# Substitutions in a minibinder against a CGNR zinc finger protein

The binder covers an extended surface on a zinc finger CGNR domain-containing protein from Actinomycetes: an arginine-rich helix near the C-terminus, the loops preceding it, and a partly hydrophobic patch that includes the N-terminal segment. The 89-residue minibinder spans these regions with two helices and their connecting loop. All structures and binding outcomes described here come from computation, not from experiment.

Target sequence: MFTFLSGSPCLDLTTTLQVRHQNSARELLATPADVTRWLEQAGLGAGIAVDTEGLRRIIALREVVNRLCRGTGRAEDRAALNAAAASPPLIPQWTGDTVEFRGDLRQALSTLARDAITLLADRKSGRIRECDHPDCSRLFLDSSRSGRRRWCGMSSCGTKAKSADYRRRNSDRARRTGDDLRPE

Starting binder: GPPLTPEQRADLEEELEDAFAYLQELQEELAIAQQNYANAVRAFREGGPFPLYELNQMKVYRRVMRELRREIREVEARIREIRALLARN

Structure prediction before any mutation:
């Protein structure tokens, strides 16, 4: 299942490789059809045709964005990002009722690359964060005023993982006392 | 009920401390979700480049806030229970 909790489309793209730093890393963009669905769910156009080369290209861009946002960019990554962004972006279309986006995969990749460039322009503010959950590794944009967001917003990483820990400690304490003490 | 043993009192006091720490984490996460929701509303209202993305963000963070508020209520209820138990002695 795709998620869109990072705060920007280009960072959401990086979350399509789940648990990225582990042997159990899972690729959610396994087929060209997965990319078409991701682009639609991201609001970047419906029915964009993707072939095997297109799948390779979005994965390559995803990894460029991931590295640059983490500060681990390779020598060629800036040029790759700029090359993707140089193509025309997706074109908004007014339907009379709403907005749709027109374009092909190259235009969708340009749109994502431009989102990444905008995000990187403010990188020194430290607002691009990695989730503190040890198994997660998701990037997110911390737009809080405090600058203290620690979690990617996934229920399995943030509050739900904390809830399980909290409840486990309570269960362990109750077992040691032999009773569940409650007011009458 | 019977008076608390020293061990039972110590365990409840430890749980109370854990509950307050957890509540603080939940409240911080709620504040972040509220900000993300407001940012999505602002971006949509101002005509940013990703209107459909921002509409989805509003739905996502509304659900996150609802879930966090529920968990906060549960933790607050447990804190009240622990305080009542500690006060019986």
């Amino acid at each position: 299942m795709f998620t869109f909790l990072s705060g920007s489309p280009c960072l959401d793209l990086t979350t399509t490789l789940q648990v990225r730093h582990q042997n159990s890393a899972r690729e959610l963009l396994a087929t060209p059809a997965d990319v078409t669905r991701w682009l639609e769910q991201a609001g970047l156009g419906a029915g964009i045709a993707v072939d095997t080369e297109g799948l390779r290209r979005i994965i390559a861009l995803r990894e460029v964005v991931n590295r640059l946002c983490r500060g681990t960019g390779r020598a060629e990554d800036r040029a790759a990002l700029n090359a993707a962004a140089a193509s025309p972006p997706l074109i908004p279309q007014w339907t009379g009722d709403t907005v749709e986006f027109r374009g092909d995969l190259r235009q969708a990749l340009s749109t994502l690359a431009r989102d990444a460039i905008t995000l990187l322009a403010d990188r020194k503010s430290g607002r691009i964060r990695e989730c503190d959950h040890p198994d997660c590794s998701r990037l997110f944009l911390d737009s809080s005023r405090s600058g203290r967001r620690r979690w990617c917003g996934m229920s399995s990483c943030g509050t739900k993982a904390k809830s399980a820990d909290y409840r486990r400690r309570n269960s362990d304490r109750a077992r040691r006392t032999g009773d569940d003490l409650r007011p009458e | 009920g019977p008076p608390l043993t020293p061990e039972q009192r110590a365990d409840l006091e430890e749980e109370l401390e854990d509950a307050f720490a957890y509540l603080q984490e939940l409240q911080e996460e709620l504040a972040i979700a509220q900000q993300n929701y407001a940012n999505a509303v602002r971006a949509f209202r101002e005509g940013g480049p990703f209107p459909l993305y921002e509409l989805n963000q509003m739905k996502v963070y509304r659900r996150v806030m609802r879930e966090l508020r529920r968990e906060i209520r549960e933790v607050e209820a447990r804190i009240r229970e622990i305080r009542a138990l500690l006060a019986r002695n």

Substitutions always refer to the binder. Each design is built on and compared with the baseline, the best design up to that point.

## The target's N-terminal segment and Ser143 loop

The combination of p.Asn39Thr and p.Tyr53Arg is disfavored by the calculation. In the baseline, binder Asn39 hydrogen-bonds to target Ser143, while binder Tyr53 lies against target Phe4, Gly7, Ser8, Pro9 and Asp12, hydrogen-bonding to Asp12 and the Ser8 backbone. The variant cannot be placed reliably. Losing the aromatic ring is a plausible cause, but the two effects are not separated.

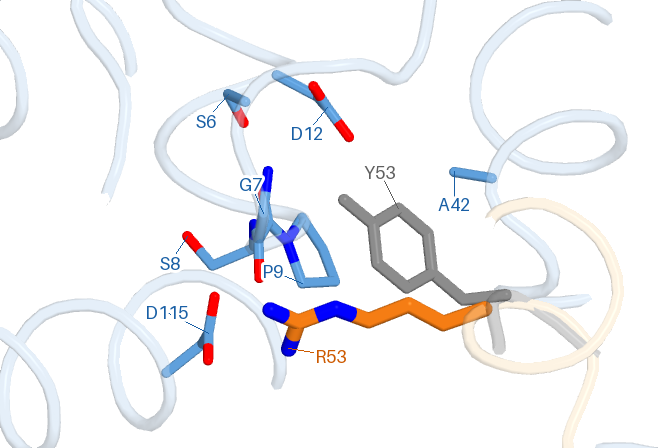
The p.Tyr53Arg variant is overlaid on the earlier pose, with the old side chain gray, the new one orange, and target residues including Ser8, Pro9 and Asp12 blue. In every panel, a dashed line is a polar contact in that particular model; some don't hold up in repeat predictions, and the text doesn't count them.

The calculation strongly favors p.Ile32Tyr, which enters the baseline. Isoleucine rests against target Ser144 and Arg149. Tyrosine keeps both contacts, adds Ser143 and hydrogen-bonds to the Leu141 backbone, suggesting that a longer side chain with a polar tip suits this loop. Binder Glu29 also gains a salt bridge to target Arg149, although binder Asn39 loses its hydrogen bond.

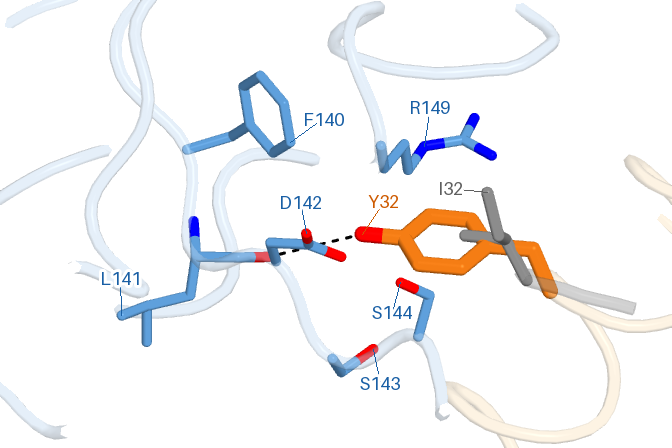
Substitution p.Ile32Tyr is shown beside target Leu141, Ser143, Ser144 and Arg149.

## The target's basic helix

With p.Glu14Pro, the result is essentially unchanged and the baseline stays. A salt bridge to target Arg173 gives way to a glancing contact. Proline also tends to disrupt helices, so the contacts do not explain this tolerance.

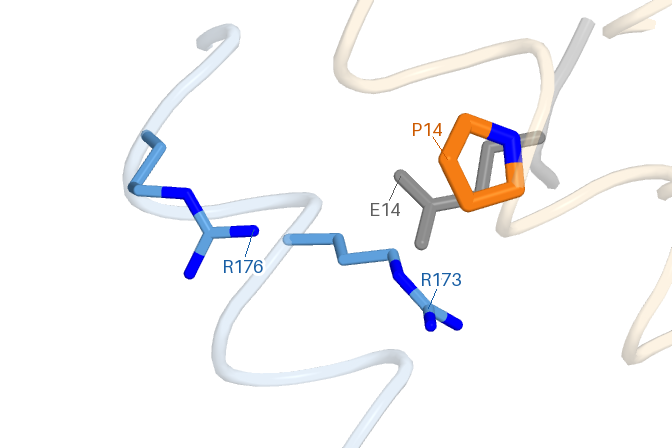
Target Arg173 and Arg176 appear with p.Glu14Pro.

A design carrying p.Tyr22Trp, p.Glu81Ile and p.Arg88Gln is neither favored nor disfavored, and is not kept. Binder Trp22 adds contact with target Met154 and Lys162 but lacks tyrosine's hydrogen bond to Ser163, possibly an even trade. Binder residue 81 still touches target Pro183, and binder residue 88 has no stable partner in either form.

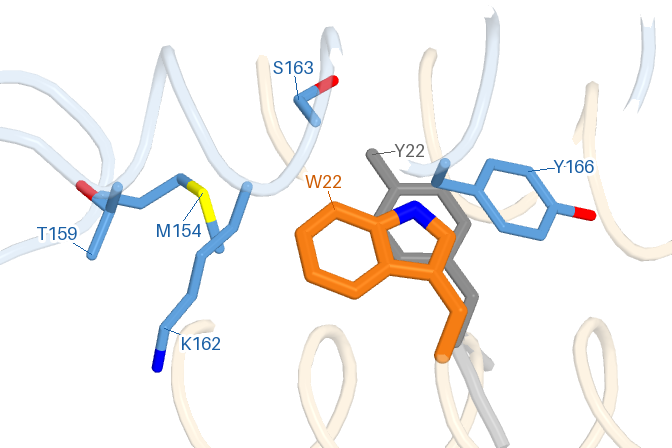
Substitution p.Tyr22Trp is drawn with target Met154, Lys162, Ser163 and Tyr166.

## Around target Arg149 and Met154

Substitution p.Glu29Arg is strongly disfavored. From the binder's first helix, Glu29 forms a salt bridge with target Arg149, touches Met154 and hydrogen-bonds to Thr159. The arginine variant yields no dependable binding geometry, perhaps because repulsion replaces the attraction to Arg149.

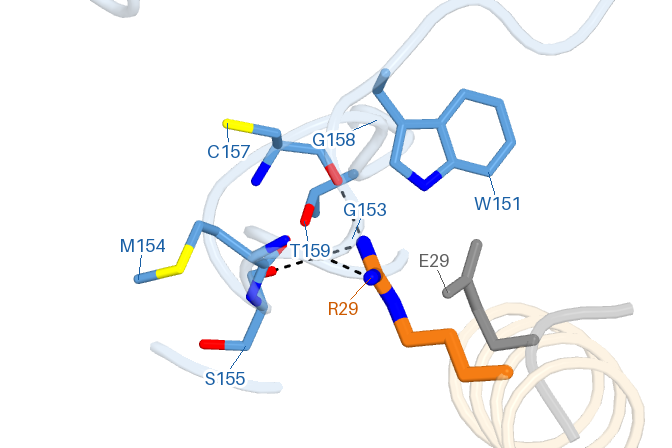
Target Gly153, Met154 and Thr159 are shown around p.Glu29Arg.

At the same position, p.Glu29Lys is disfavored by the calculation. Lysine keeps a hydrogen bond to target Thr159 and reaches Trp151, Cys157 and Gly158, but it loses the salt bridge and sits near the like charge of target Arg167. The binder shifts, rearranging contacts along its first helix. Both charge reversals suggest that this basic neighborhood prefers an acid.

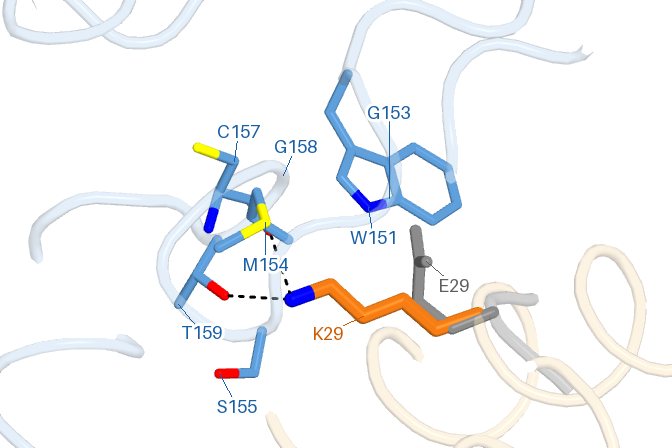
Substitution p.Glu29Lys appears with target Trp151, Cys157, Gly158 and Thr159.

The calculation disfavors p.Tyr32Asn. The shorter side chain retains only target Arg149 as a partner, giving up the Leu141 hydrogen bond and the packing against Ser143 and Ser144. Binder Glu29 also loses its salt bridge. Polarity alone apparently cannot replace the reach and flat surface of tyrosine.

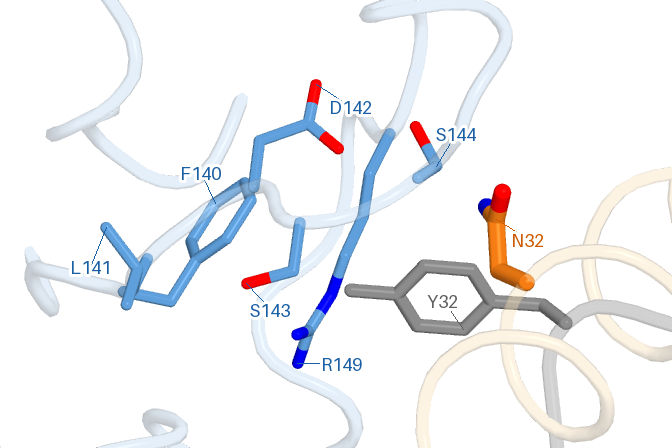
Target Leu141, Ser143, Ser144 and Arg149 accompany p.Tyr32Asn.

Together, p.Ala19Val and p.Glu29Leu are strongly disfavored, and the model gives no trustworthy placement. Leucine cannot make the polar bonds of binder Glu29, while branched valine may crowd target Tyr166, which alanine contacts in the baseline. Either change could be responsible.

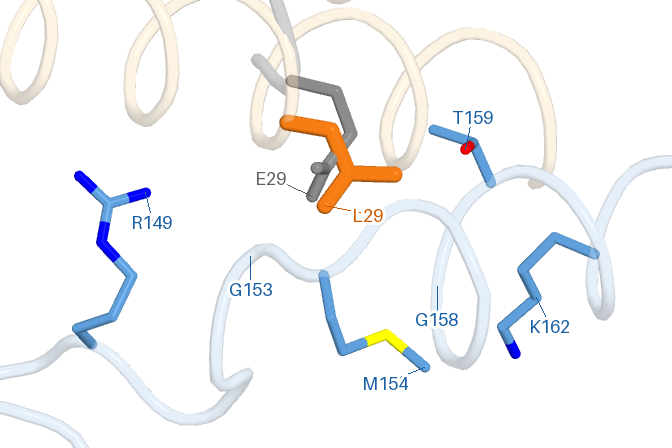
Substitution p.Glu29Leu is shown with target Arg149, Met154 and Thr159.

## The target's arginine cluster and hydrophobic patch

Combining p.Asp11Tyr, p.Asp18Glu and p.Gln57Arg makes no appreciable difference, so the baseline stands. Binder residue 11 trades a salt bridge with target Arg176 and contact with Thr177 for packing against Arg173. Binder Glu18 pairs with target Arg169 but no longer with Arg173, and binder residue 57 remains marginal near target Phe4. Small gains elsewhere may offset the lost charge pairs.

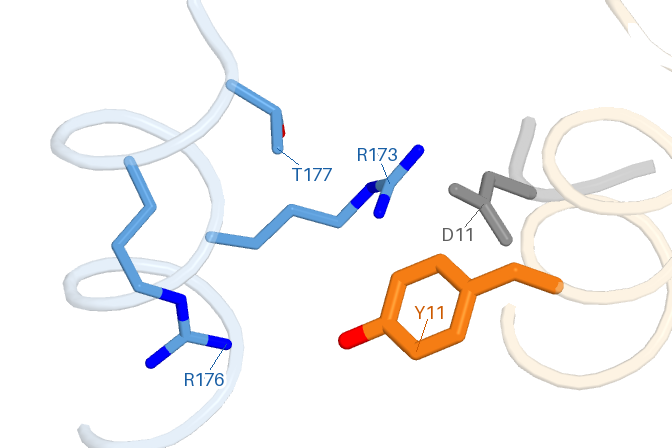
Target Arg173, Arg176 and Thr177 are drawn with p.Asp11Tyr.

The pair p.Phe50Tyr and p.Leu68Phe is disfavored. In the binder's connecting loop, Phe50 contacts target Pro9, Leu44, Thr111 and Asp115. Tyrosine gains a hydrogen bond to the Asp115 backbone but leaves Pro9 and Leu44. On the binder's second helix, residue 68 loses target Met154. Reduced hydrophobic packing at either site could outweigh the new bond.

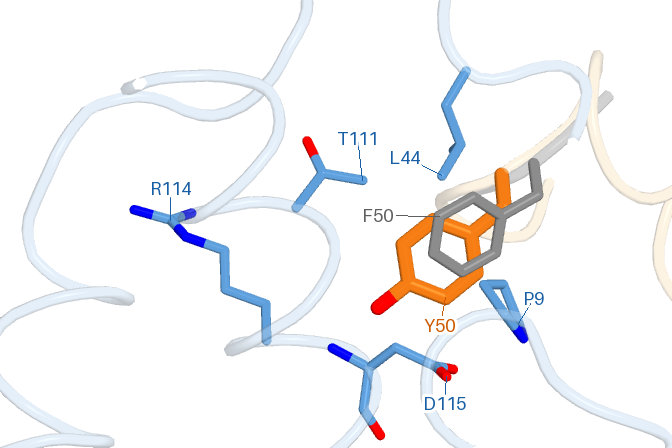
Substitution p.Phe50Tyr appears among target Pro9, Leu44, Thr111 and Asp115.

A design with p.Phe50Tyr, p.Pro51Asp and p.Leu52Glu is strongly disfavored by the calculation. In the baseline, binder Pro51 and Leu52 cover target Val99 and Phe101. The variant's position is uncertain, but burying carboxylates against these nonpolar residues would probably be costly.

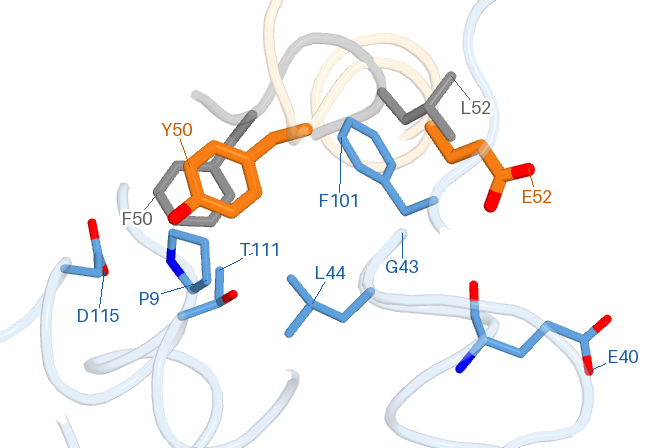
Substitutions p.Phe50Tyr and p.Leu52Glu are shown with target Pro9, Gly43, Leu44 and Phe101.

## The target's C-terminal tail and adjoining helix

The calculation is indifferent to p.Glu81Gln, which is not retained. Contact with target Pro183 is replaced by a faint brush with Leu181. Like the earlier design with isoleucine here, this suggests that the end of the binder's second helix does not need this charge.

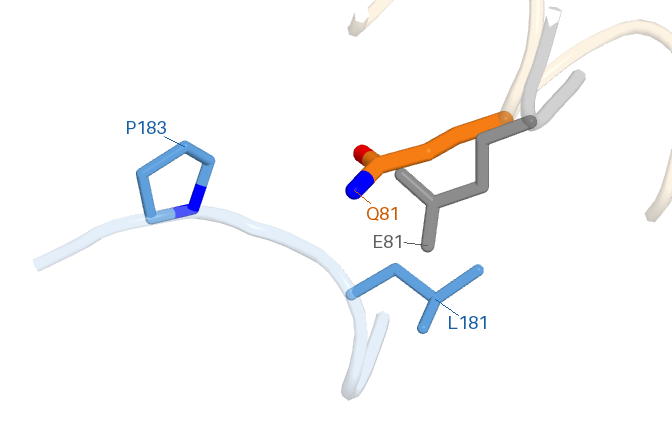
Target Leu181 and Pro183 appear beside p.Glu81Gln.

The design combining p.Glu25Asp and p.Pro51Met is favored and becomes the baseline. Binder Asp25 forms a salt bridge with target Lys162, which the longer glutamate only rests against. Binder Met51 keeps target Phe101 but loses Val99, while binder Pro49 gains target Phe101 and Thr111. The benefit could come from the charge pair, the repacked loop or both.

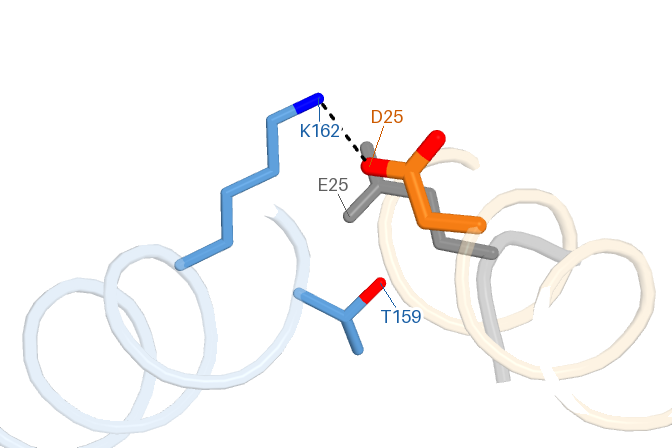
Substitution p.Glu25Asp is drawn with target Thr159 and Lys162.

Introducing p.Glu15Asp, p.Tyr22Ile and p.Leu52Phe gives a neutral result, and none is carried forward. Binder Asp15 loses target Asn170 but gains a hydrogen bond to Tyr166 and a salt bridge to Arg173. Binder Ile22 preserves tyrosine's packing without its hydrogen bond to target Ser163, and binder Phe52 keeps target Gly43 but not Phe101. These changes may roughly cancel.

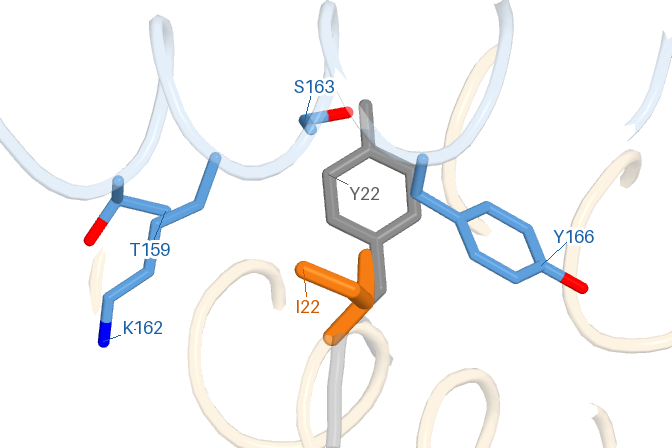
Target Lys162, Ser163 and Tyr166 are shown with p.Tyr22Ile.

## The surface around target Pro9

Substitution p.Tyr53Val is strongly disfavored by the calculation. In this baseline, binder Tyr53 fits against target Ser8, Pro9, Asp12 and Ala42 and hydrogen-bonds to Asp12. No reliable complex emerges with valine. This isolated change, consistent with the earlier arginine-containing design, suggests that the site depends on tyrosine's combination of ring and hydroxyl.

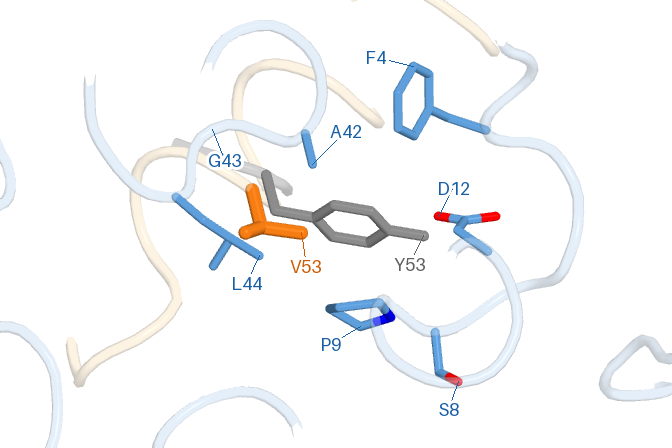
Substitution p.Tyr53Val appears with target Ser8, Pro9, Asp12 and Ala42.

The calculation favors p.Asp11Leu, p.Phe50Leu and p.Leu52Met together, and all are kept. Binder Leu11 lies along target Arg176 and Thr177, replacing a salt bridge with packing, and binder Leu12 gains target Leu181. Binder Leu50 retains target Pro9 and Asp115 but loses Leu44 and Thr111, while binder Met52 keeps only target Gly43. Added packing along the first helix may help, but the contacts do not clearly explain the gain, and no single substitution can be credited.

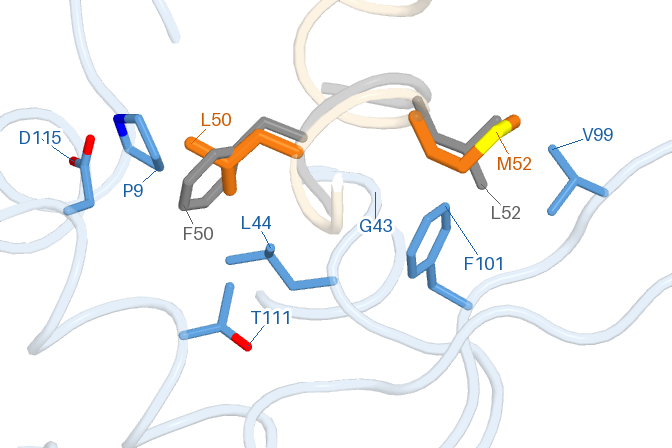
Substitutions p.Phe50Leu and p.Leu52Met are drawn with target Pro9, Gly43, Phe101 and Asp115.

## The whole interface

The best design overall carries p.Asp11Leu, p.Glu25Asp, p.Ile32Tyr, p.Phe50Leu, p.Pro51Met and p.Leu52Met. The calculation strongly favors it over the starting binder, and its interface is predicted with confidence.

Final binder: GPPLTPEQRALLEEELEDAFAYLQDLQEELAYAQQNYANAVRAFREGGPLMMYELNQMKVYRRVMRELRREIREVEARIREIRALLARN

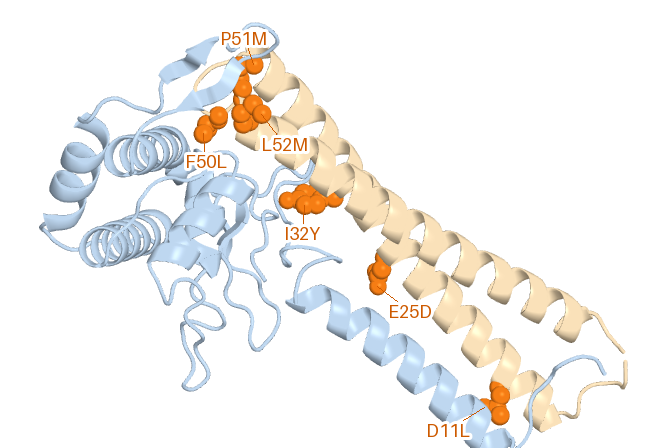
The final complex shows the target in pale blue and the binder in pale orange, with side chains that differ from the start as orange spheres.

The predictions favor three binder anchors: Tyr32 reaching the backbone of target Leu141, an acidic Glu29 paired with target Arg149, and Tyr53 set against target Pro9 and Asp12. They also favor nonpolar side chains at binder positions 50 to 52, though that evidence comes from combined substitutions. Acids along the first helix complement the target's basic helix, but individual charge pairs there appear less critical: even the contact between binder Asp25 and target Lys162 is absent from the final model. Binder positions 11, 14, 22 and 81 accept some variation. For predicted binding, the changes to avoid are a positive charge at 29, shorter replacements such as asparagine at 32 or valine at 53, and probably acids at 51 and 52.